Researcher: The target is a DUF930 domain-containing protein from Escherichia, and the binder is a nanobody. Where do they meet?

Target: MRNGVFRISKYLVVITAISCMYTGFAFATNVTLNSVQVKHLNSVINREVKGKNDRNFVNNNWTEAQRVAEFICRPLAIKELQKQYPDVDKVIFDQGKHNMQRLLSPALLTGNGQYRRGISWTPFHFECQLSVKTGEATGFRLTRNRALTMAPGPVILSEGANQ

Starting nanobody: ELQLVESGGGLVQAGGSLTVSCAASGRTSRIKAQGWSRQAPGKERELVAGITRSGILVYADSVKGRFTISRDNAKNTLYLQMNSLKPEDTAMYYCAAIFQLKLKNGGSISLLYWGQGTQVTVSG

Here is the predicted structure of the unmutated complex.
């Protein structure tokens, strides 16, 4: 009886832990692009990324949200920001654990970034609207502006990027 | 994925010294530039020091002569040696890196990666 109860408890703990992991990961995997969007995204990556190793890195190491942000949303981001601030010349999206892009639905991506005007960088939170029919970005807007800051990006970029 | 992990923060008395470290893992060969920023409570994040792939160094005026940025390429680790610490240096210190992805058209995508930060507290 004691060994049977102990063995049942051991399996129950393992099963519970696996179920919790699946539940958490299932939520993350359930917000994905449809096949049209995926085909378009993959064609853009294959067309635009220079080397096979870099394409493999992107495909194997970036989340779907990261790929959409950088290859689908980013080109529209600079165009839309320039309508409001014509002197915007760079847009960089923030990466890392606290700044991940998120697909909220197949039609909506959110994230964080910074835009440059002259030597000044401004952090922002953004929404990127996506077409489920074509896989293109159809809208990009700031949802929050912050006061100008001297983040490492502006100095590092201005000192090292000009070659 | 590129990941940045800071360490070495702590409590130190004014006039003391401390070194913070930033270990980079993942595709580190694409790092174009790295640096340290800091943010005190209620203040904006500010650049402290930066280093480019080519070795160009940048320091904020408030830390020149006291702080030294360096890089160990074999360990993929960035350092900030902080000497003559003042209470005003109290902040969360963040490692940052510019990652570059080359495009076929000759351009590139630049991405700004941040670590989670390490706290430095300088008591008076």
């Amino acid at each position: 009886m004691r060994n049977g109860v102990f063995r049942i408890s051991k399996y129950l703990v393992v099963i519970t832990a696996i179920s919790c992991m699946y539940t958490g990961f299932a939520f993350a995997t359930n917000v994905t692009l449809n096949s049209v969007q995926v085909k378009h995204l993959n064609s853009v990556i294959n067309r635009e990324v220079k080397g096979k190793n870099d394409r493999n890195f992107v495909n194997n190491n970036w989340t779907e949200a990261q790929r959409v942000a950088e290859f689908i949303c980013r080109p529209l981001a600079i165009k839309e920001l320039q309508k409001q601030y014509p002197d915007v010349d760079k847009v960089i999206f923030d990466q890392g654990k606290h700044n991940m892009q998120r697909l909220l639905s197949p039609a909506l991506l959110t994230g964080n970034g910074q835009y440059r005007r002259g030597i000044s960088w401004t952090p922002f939170h953004f929404e990127c609207q996506l077409s489920v029919k074509t896989g293109e970005a159809t809208g990009f807007r700031l949802t929050r502006n912050r006061a100008l800051t001297m983040a490492p990006g502006p100095v590092i970029l201005s000192e090292g990027a000009n070659q | 994925e590129l990941q940045l992990v800071e360490s070495g923060g702590g409590l130190v008395q004014a006039g003391g010294s401390l070194t913070v470290s930033c270990a980079a893992s993942g595709r580190t060969s694409r790092i174009k530039a790295q640096g340290w920023s800091r943010q005190a409570p209620g203040k904006e994040r500010e650049l402290v020091a930066g280093i480019t792939r080519s070795g160009i160094l940048v320091y904020a005026d408030s830390v020149k002569g006291r702080f030294t940025i360096s890089r160990d390429n074999a360990k993929n680790t960035l350092y900030l040696q902080m000497n003559s610490l003042k209470p005003e240096d109290t902040a969360m210190y963040y490692c940052a890196a510019i990652f570059q992805l080359k495009l076929k058209n000759g351009g590139s995508i630049s991405l700004l990666y941040w670590g989670q930060g390490t706290q430095v507290t300088v008591s008076g």

Modeller: The site spans helices carrying target Glu48, Asp54 and Phe71, a strand from Ile92 to Gln95, and a segment around Leu157. The nanobody's CDR3 loop makes most of the contacts. Numbering is sequential along each chain, not by an antibody scheme. All structures and binding outcomes here are predictions, with no measurements behind them.

Researcher: Is binding impaired by tyrosine in place of the binder's Lys104?

Modeller: Yes, it's predicted to be impaired. Both side chains at this CDR3 position lie along target Arg47 to Lys50. Tyrosine replaces a like-charge encounter with target Arg55 by a hydrogen bond, but loses the bond to the target's Asn46 backbone, apparently a poor exchange. Lysine stays.

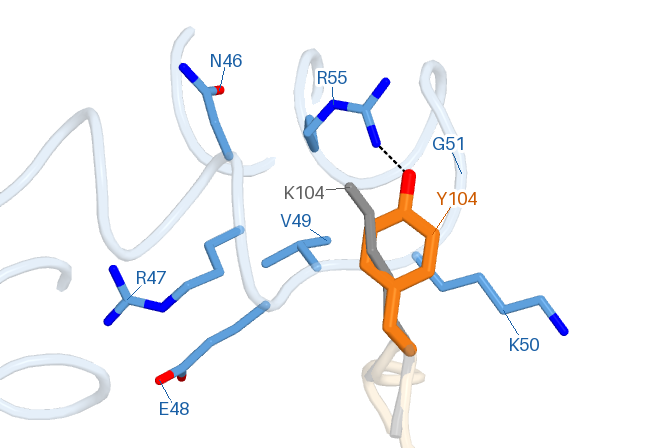
Tyrosine in place of Lys104 near target Asn46 and Arg55, with the old side chain gray, the new one orange and target residues blue. In every panel, a dashed line is a polar contact in that particular model; only those that persist from model to model count as bonds in the text.

Researcher: What is the expected binding outcome of leucine in place of Ile109?

Modeller: Probably improved binding. Both isomers rest against target Phe71 and Arg74, so those contacts don't explain the gain. Moving the branch away from the backbone may let CDR3 settle better, and binder Trp114 gains a hydrogen bond to target Asp94. This mutant becomes the working design.

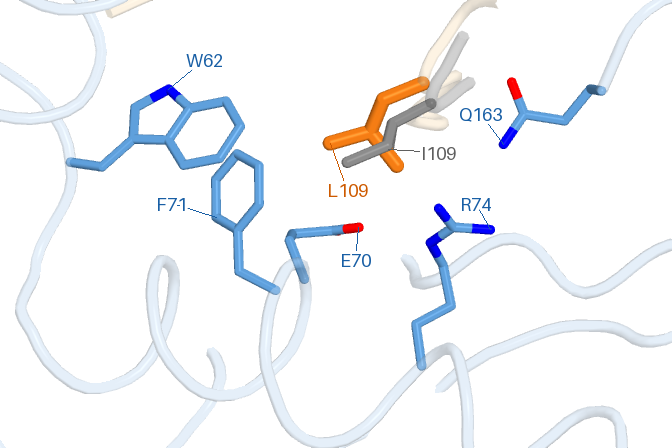
Leucine in place of Ile109, beside target Phe71 and Arg74.

Researcher: Do arginine in place of Ile56 and leucine in place of Ile98 improve binding, or are they a liability?

Modeller: They improve predicted binding. In CDR2, Arg56 grazes the oppositely charged target Glu159, where isoleucine has no lasting partner. In CDR3, position 98 shifts its hydrophobic contact from target Ile156 to Leu157. Either substitution could be responsible, and both join the working design.

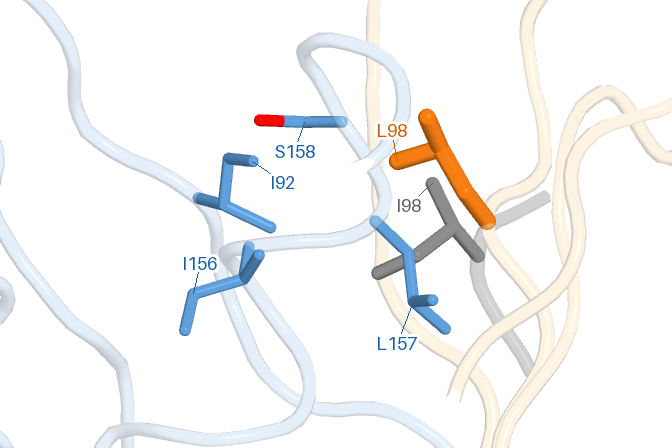
Leucine in place of Ile98, beside target Ile156 and Leu157.

Researcher: Do leucine in place of Gly50 and arginine in place of Leu98 make this a better binder?

Modeller: No, a far worse one in the predictions. Leu50 gives CDR2 a new contact with target Leu157, while Arg98 still touches that residue and hydrogen-bonds to its backbone. However, binder Leu112 loses its backbone bond to target Phe93. Charge in a hydrophobic spot or added bulk could be to blame. Neither is kept.

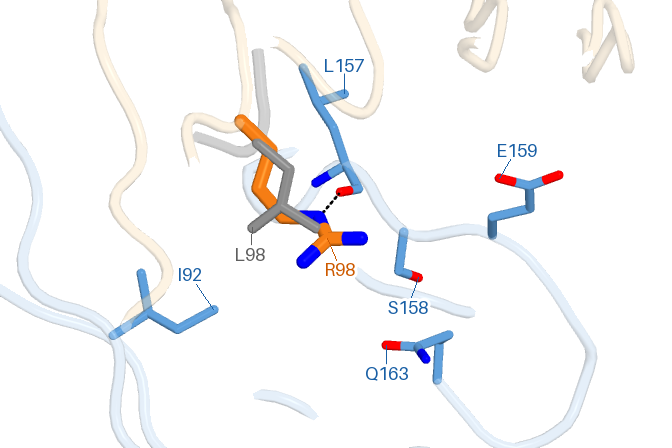
Arginine in place of Leu98, near target Leu157 and Glu159.

Researcher: Is binding impaired by methionine in place of Ser110?

Modeller: Yes, modelled binding weakens. This CDR3 residue still touches target Ile92 and adds a backbone hydrogen bond to target Arg74, while binder Gln39 loses its bond to target Thr149. The contacts offer no clear explanation, and serine stays.

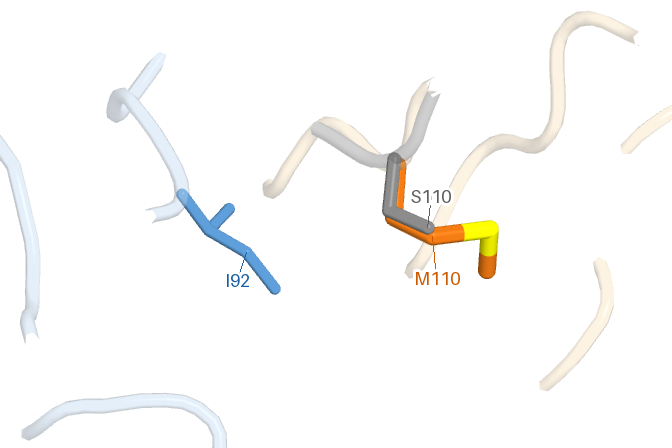
Methionine in place of Ser110, beside target Ile92.

Researcher: What should we expect from serine in place of Tyr113?

Modeller: Probably greatly diminished binding. At the end of CDR3, tyrosine lies against target Gln95 and hydrogen-bonds to target Trp62 and Gln66. Serine has a hydroxyl but seems to lack the reach, and only brushes Gln95. Its neighbours, Leu112 and Trp114, also lose hydrogen bonds to the target strand. Tyrosine is retained.

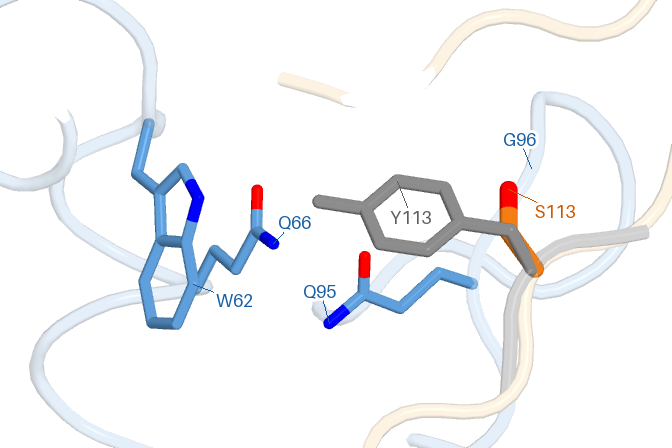
Serine in place of Tyr113, near target Trp62, Gln66 and Gln95.

Researcher: Are glutamine in place of Arg56 and tyrosine in place of Phe99 an improvement or a liability?

Modeller: A predicted liability. Neutral glutamine gives up the light contact with target Glu159. In CDR3, phenylalanine sits against target Phe57, whereas the more polar tyrosine hardly meets it. The looser aromatic contact may matter, though this mutant can't separate the effects. Both are dropped.

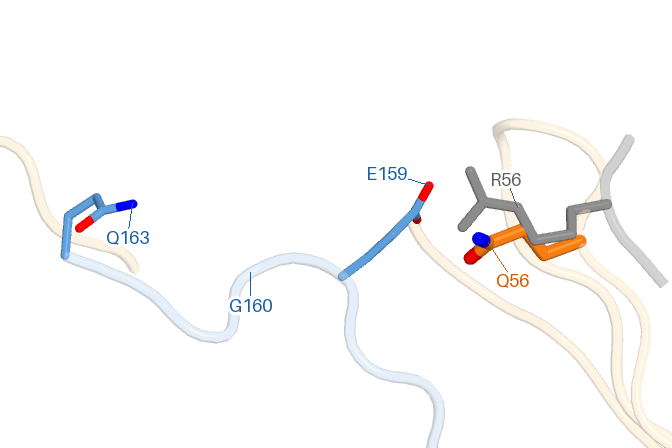
Glutamine in place of Arg56, near target Glu159.

Researcher: Do tyrosine in place of Val58 and tryptophan in place of Tyr113 give a better binder?

Modeller: No, it's computed to be worse. Tyr58 in CDR2 adds only a glancing contact with target Ile156. Trp113 covers target Gln95 and Gly96 but loses the hydrogen bonds to target Trp62 and Gln66, suggesting that a larger ring can't make up for the hydroxyl. Either substitution may contribute, and neither stays.

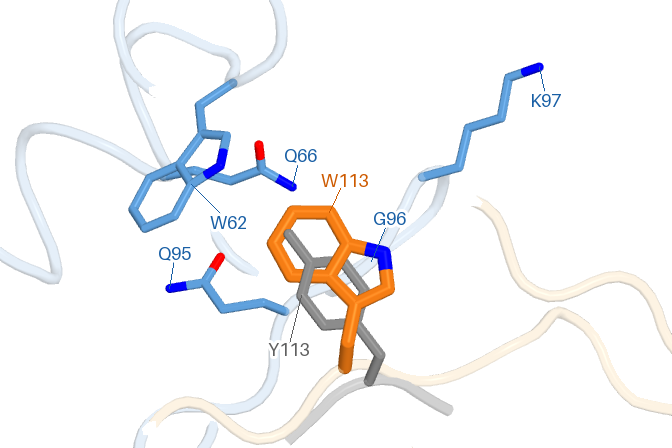
Tryptophan in place of Tyr113, near target Trp62, Gln66, Gln95 and Gly96.

Researcher: Is binding impaired by arginine in place of Leu103 with tryptophan in place of Lys104?

Modeller: Yes, according to the prediction. Leu103 only skims the target, while arginine forms a salt bridge with target Glu48 but also approaches the positive target Arg74. Trp104 keeps lysine's packing and adds hydrogen bonds to the target backbone. Binder Leu109 loses contact with that same Arg74, so repulsion or crowding may outweigh the new bonds. The working design stands.

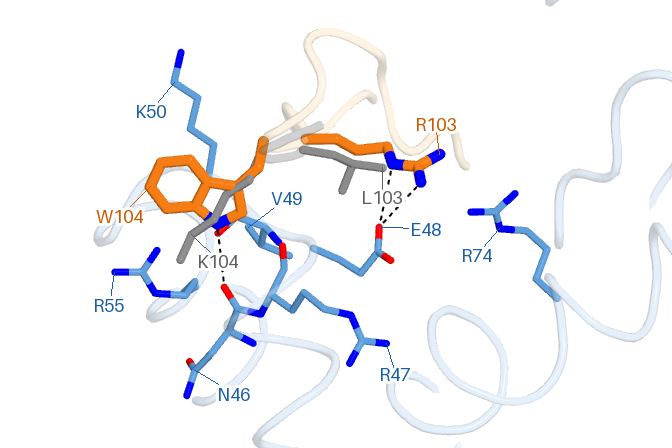
Arginine in place of Leu103 and tryptophan in place of Lys104, near target Glu48, Lys50 and Arg74.

Researcher: What is the expected outcome of valine in place of Tyr113?

Modeller: Probably much weaker binding. Short and nonpolar, valine scarcely reaches target Gln95 and cannot supply tyrosine's hydrogen bonds. As with serine, the neighbouring bonds to target Phe93 and Asp94 disappear, which suggests that the large ring helps hold this stretch against the strand. Tyrosine stays.

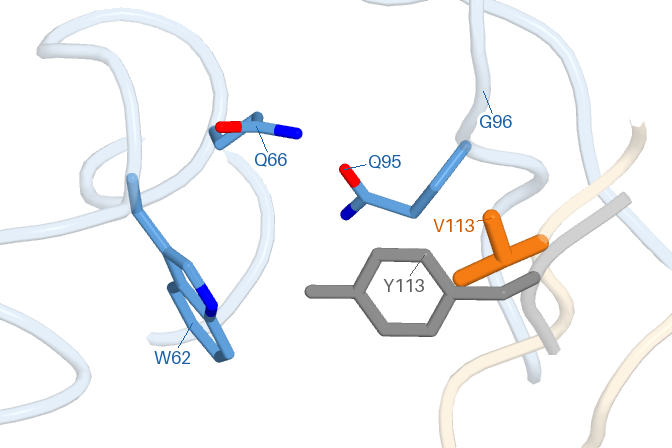
Valine in place of Tyr113, near target Trp62, Gln66 and Gln95.

Researcher: Do methionine in place of Ala33 and histidine in place of Tyr113 help or hurt?

Modeller: They're predicted to hurt badly. Met33 in CDR1 extends alanine's contact with target Leu157 to Ile156. His113 touches target Gly96 but loses tyrosine's partners, the nanobody shifts on the target, and the backbone bond to target Phe93 goes. That resembles other losses at 113, though methionine may share the blame. Both are discarded.

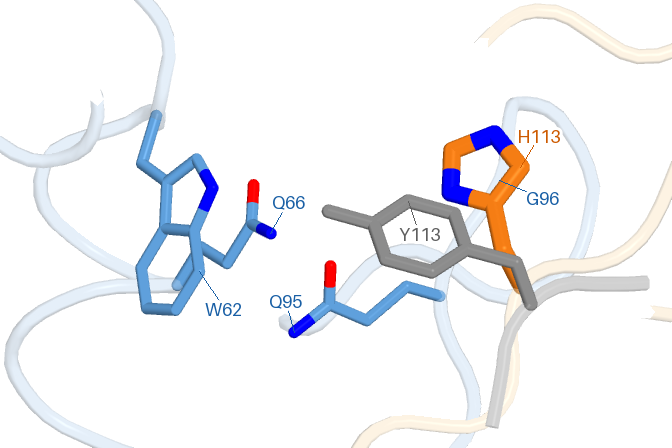
Histidine in place of Tyr113, near target Gln95 and Gly96.

Researcher: Does serine in place of Arg56 make this a better binder?

Modeller: No, predicted binding is about the same. The faint contact with target Glu159 vanishes at little apparent cost. This hints that positions 98 and 99 matter more in the earlier pairs involving 56. The working design keeps arginine.

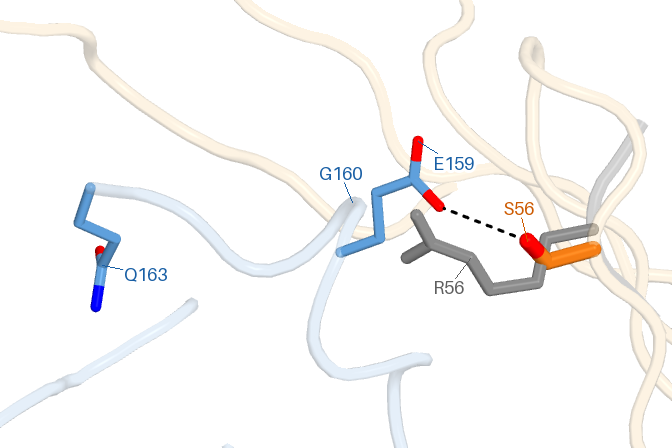
Serine in place of Arg56, near target Glu159.

Researcher: Is binding impaired by glutamine in place of Arg30 and leucine in place of Gly35?

Modeller: No, it's expected to be preserved. Both sit in CDR1. Glutamine turns a salt bridge with target Asp54 into a hydrogen bond, and leucine adds a marginal contact with target Val155. A neutral polar partner may suffice for that aspartate, unless the two effects cancel. Neither is carried forward.

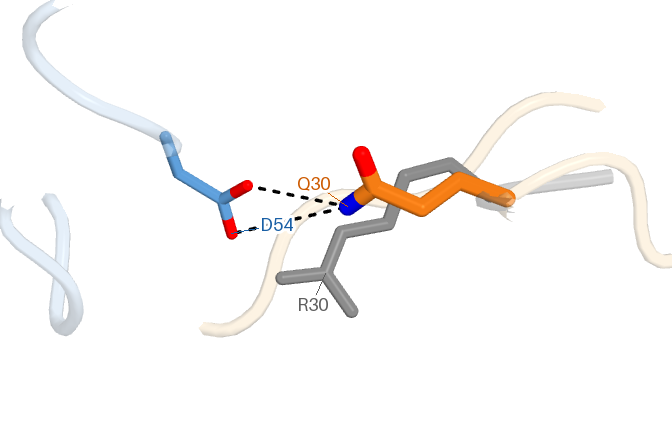
Glutamine in place of Arg30, beside target Asp54.

Researcher: What is expected from tyrosine in place of Gly35 with tryptophan in place of Leu109?

Modeller: Probably sharply diminished binding. Unlike glycine, Tyr35 reaches target Pro154 and Ile156, and Trp109 adds target Glu70 to leucine's partners. Yet binder Lys104 loses its packing against target Glu48, and binder Leu111 leaves target Gln95. One or both bulky rings may displace CDR3, and neither is kept.

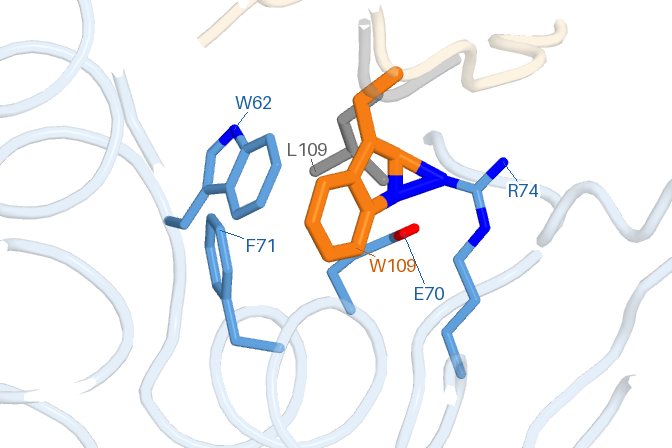
Tryptophan in place of Leu109, beside target Glu70, Phe71 and Arg74.

Researcher: Does tryptophan in place of Leu103 improve binding, or is it a liability?

Modeller: It's a major liability in the predictions. Leucine lightly touches target Glu48 to Lys50, whereas tryptophan presses against target Glu48 and Phe71. Binder Leu111 again loses target Gln95, so the extra bulk may disturb how the rest of the loop sits. Leucine remains.

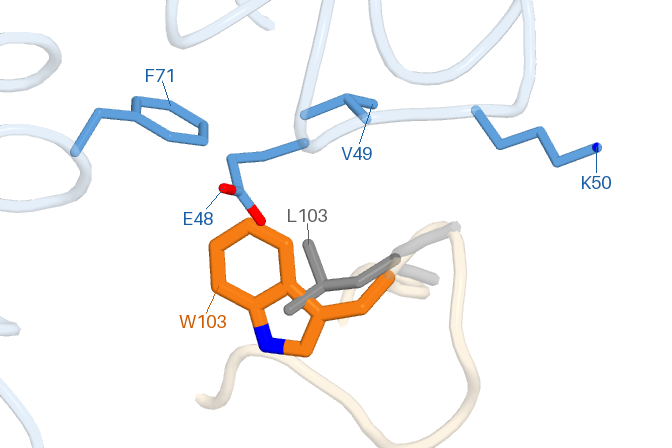
Tryptophan in place of Leu103, beside target Glu48 and Phe71.

Researcher: Do serine in place of Lys102 and aspartate in place of Lys104 make a better binder?

Modeller: No, a worse one as modelled. Position 102 trades its backbone pairing with target Lys50 for a bond to target Asp54. The short Asp104 loses target Asn46, Arg47 and Val49, and puts an acid beside target Glu48, which may be unfavourable. The pair is set aside.

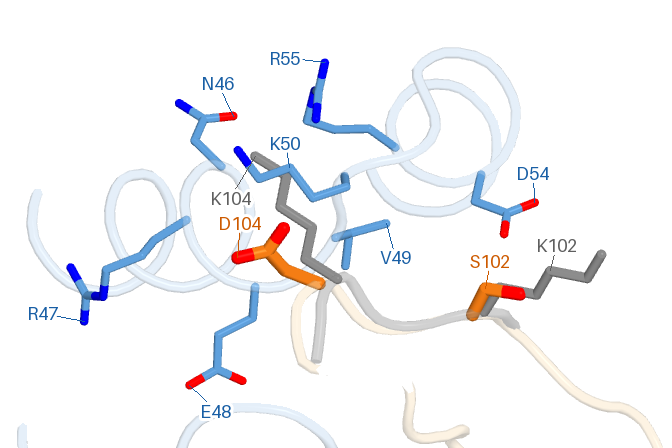
Serine in place of Lys102 and aspartate in place of Lys104, near target Glu48, Lys50 and Asp54.

Researcher: Is binding impaired by arginine in place of Lys104?

Modeller: No, predicted binding is preserved. Arginine keeps the bonds to the target's Asn46 and Glu48 backbones and still lies along target Arg47 and Lys50. A long, positive side chain seems to suit this spot despite target Arg55 nearby. With no clear gain, lysine stays.

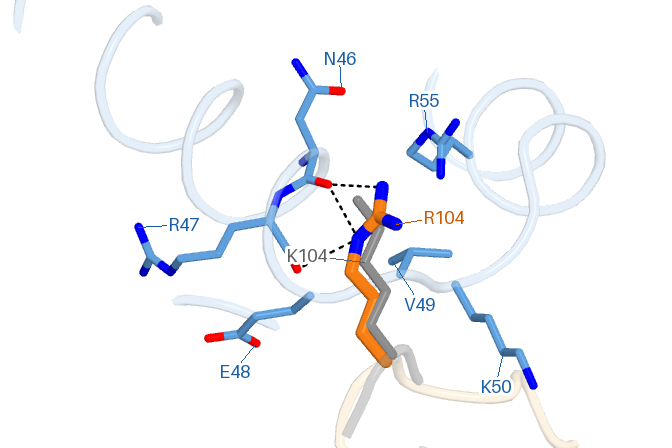
Arginine in place of Lys104, near target Asn46, Arg47 and Arg55.

Researcher: What is the expected outcome of serine in place of Lys102 with threonine in place of Leu111?

Modeller: Probably improved binding. Here Ser102 keeps the backbone pairing with target Lys50. Further along CDR3, leucine offers only nonpolar contact to target Trp62, Glu70 and Gln95. Threonine still touches the tryptophan, but hydrogen-bonds to the other two and to the target's Phe93 backbone. Satisfying those polar groups is a plausible reason, although threonine's effect isn't isolated. Both substitutions are kept.

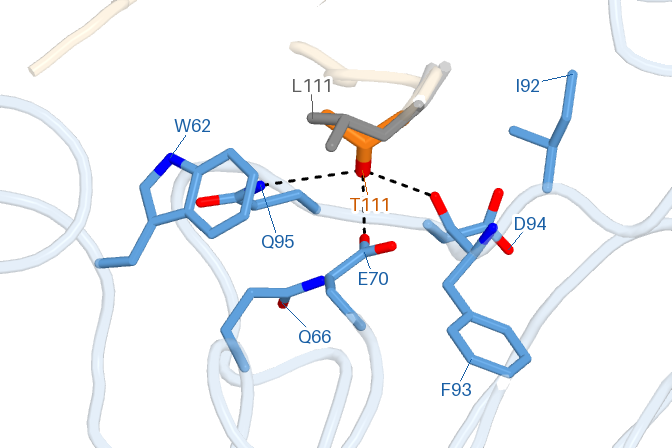
Threonine in place of Leu111, among target Trp62, Glu70, Phe93 and Gln95.

Researcher: Which design is best overall?

Modeller: The one carrying Arg56, Leu98, Ser102, Leu109 and Thr111. It's predicted to bind far better than the starting nanobody, with a confidently modelled interface.

Final nanobody: ELQLVESGGGLVQAGGSLTVSCAASGRTSRIKAQGWSRQAPGKERELVAGITRSGRLVYADSVKGRFTISRDNAKNTLYLQMNSLKPEDTAMYYCAALFQLSLKNGGSLSTLYWGQGTQVTVSG

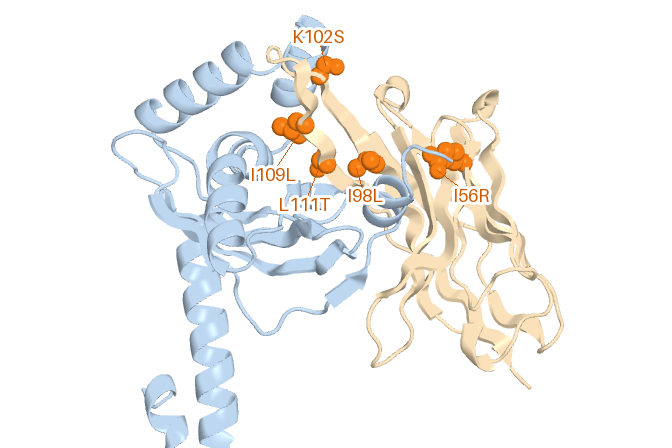
The final complex, with the target pale blue, the binder pale orange and side chains that differ from the start as orange spheres.

Researcher: So what does this target want from a binder?

Modeller: The predictions favor backbone pairing in two places: binder 102 and 104 with target Lys50 and Glu48, and binder 112 and 114 with target Phe93 and Gln95. Around those, they favor tyrosine at binder 113 for its ring and hydroxyl, leucine at 109 against target Phe71, and lysine or arginine at 104. Paired substitutions suggest a small hydrogen-bonding residue at 111, leucine at 98 and phenylalanine at 99. Binder positions 30, 56 and 102 look more tolerant.

They disfavor replacing Tyr113, especially with something small, and adding bulk at 103 or 110. Charge at 98 and a large ring at 109 are also suspect. Extra contacts seem to count for little when they disturb how CDR3 lies against the target strand.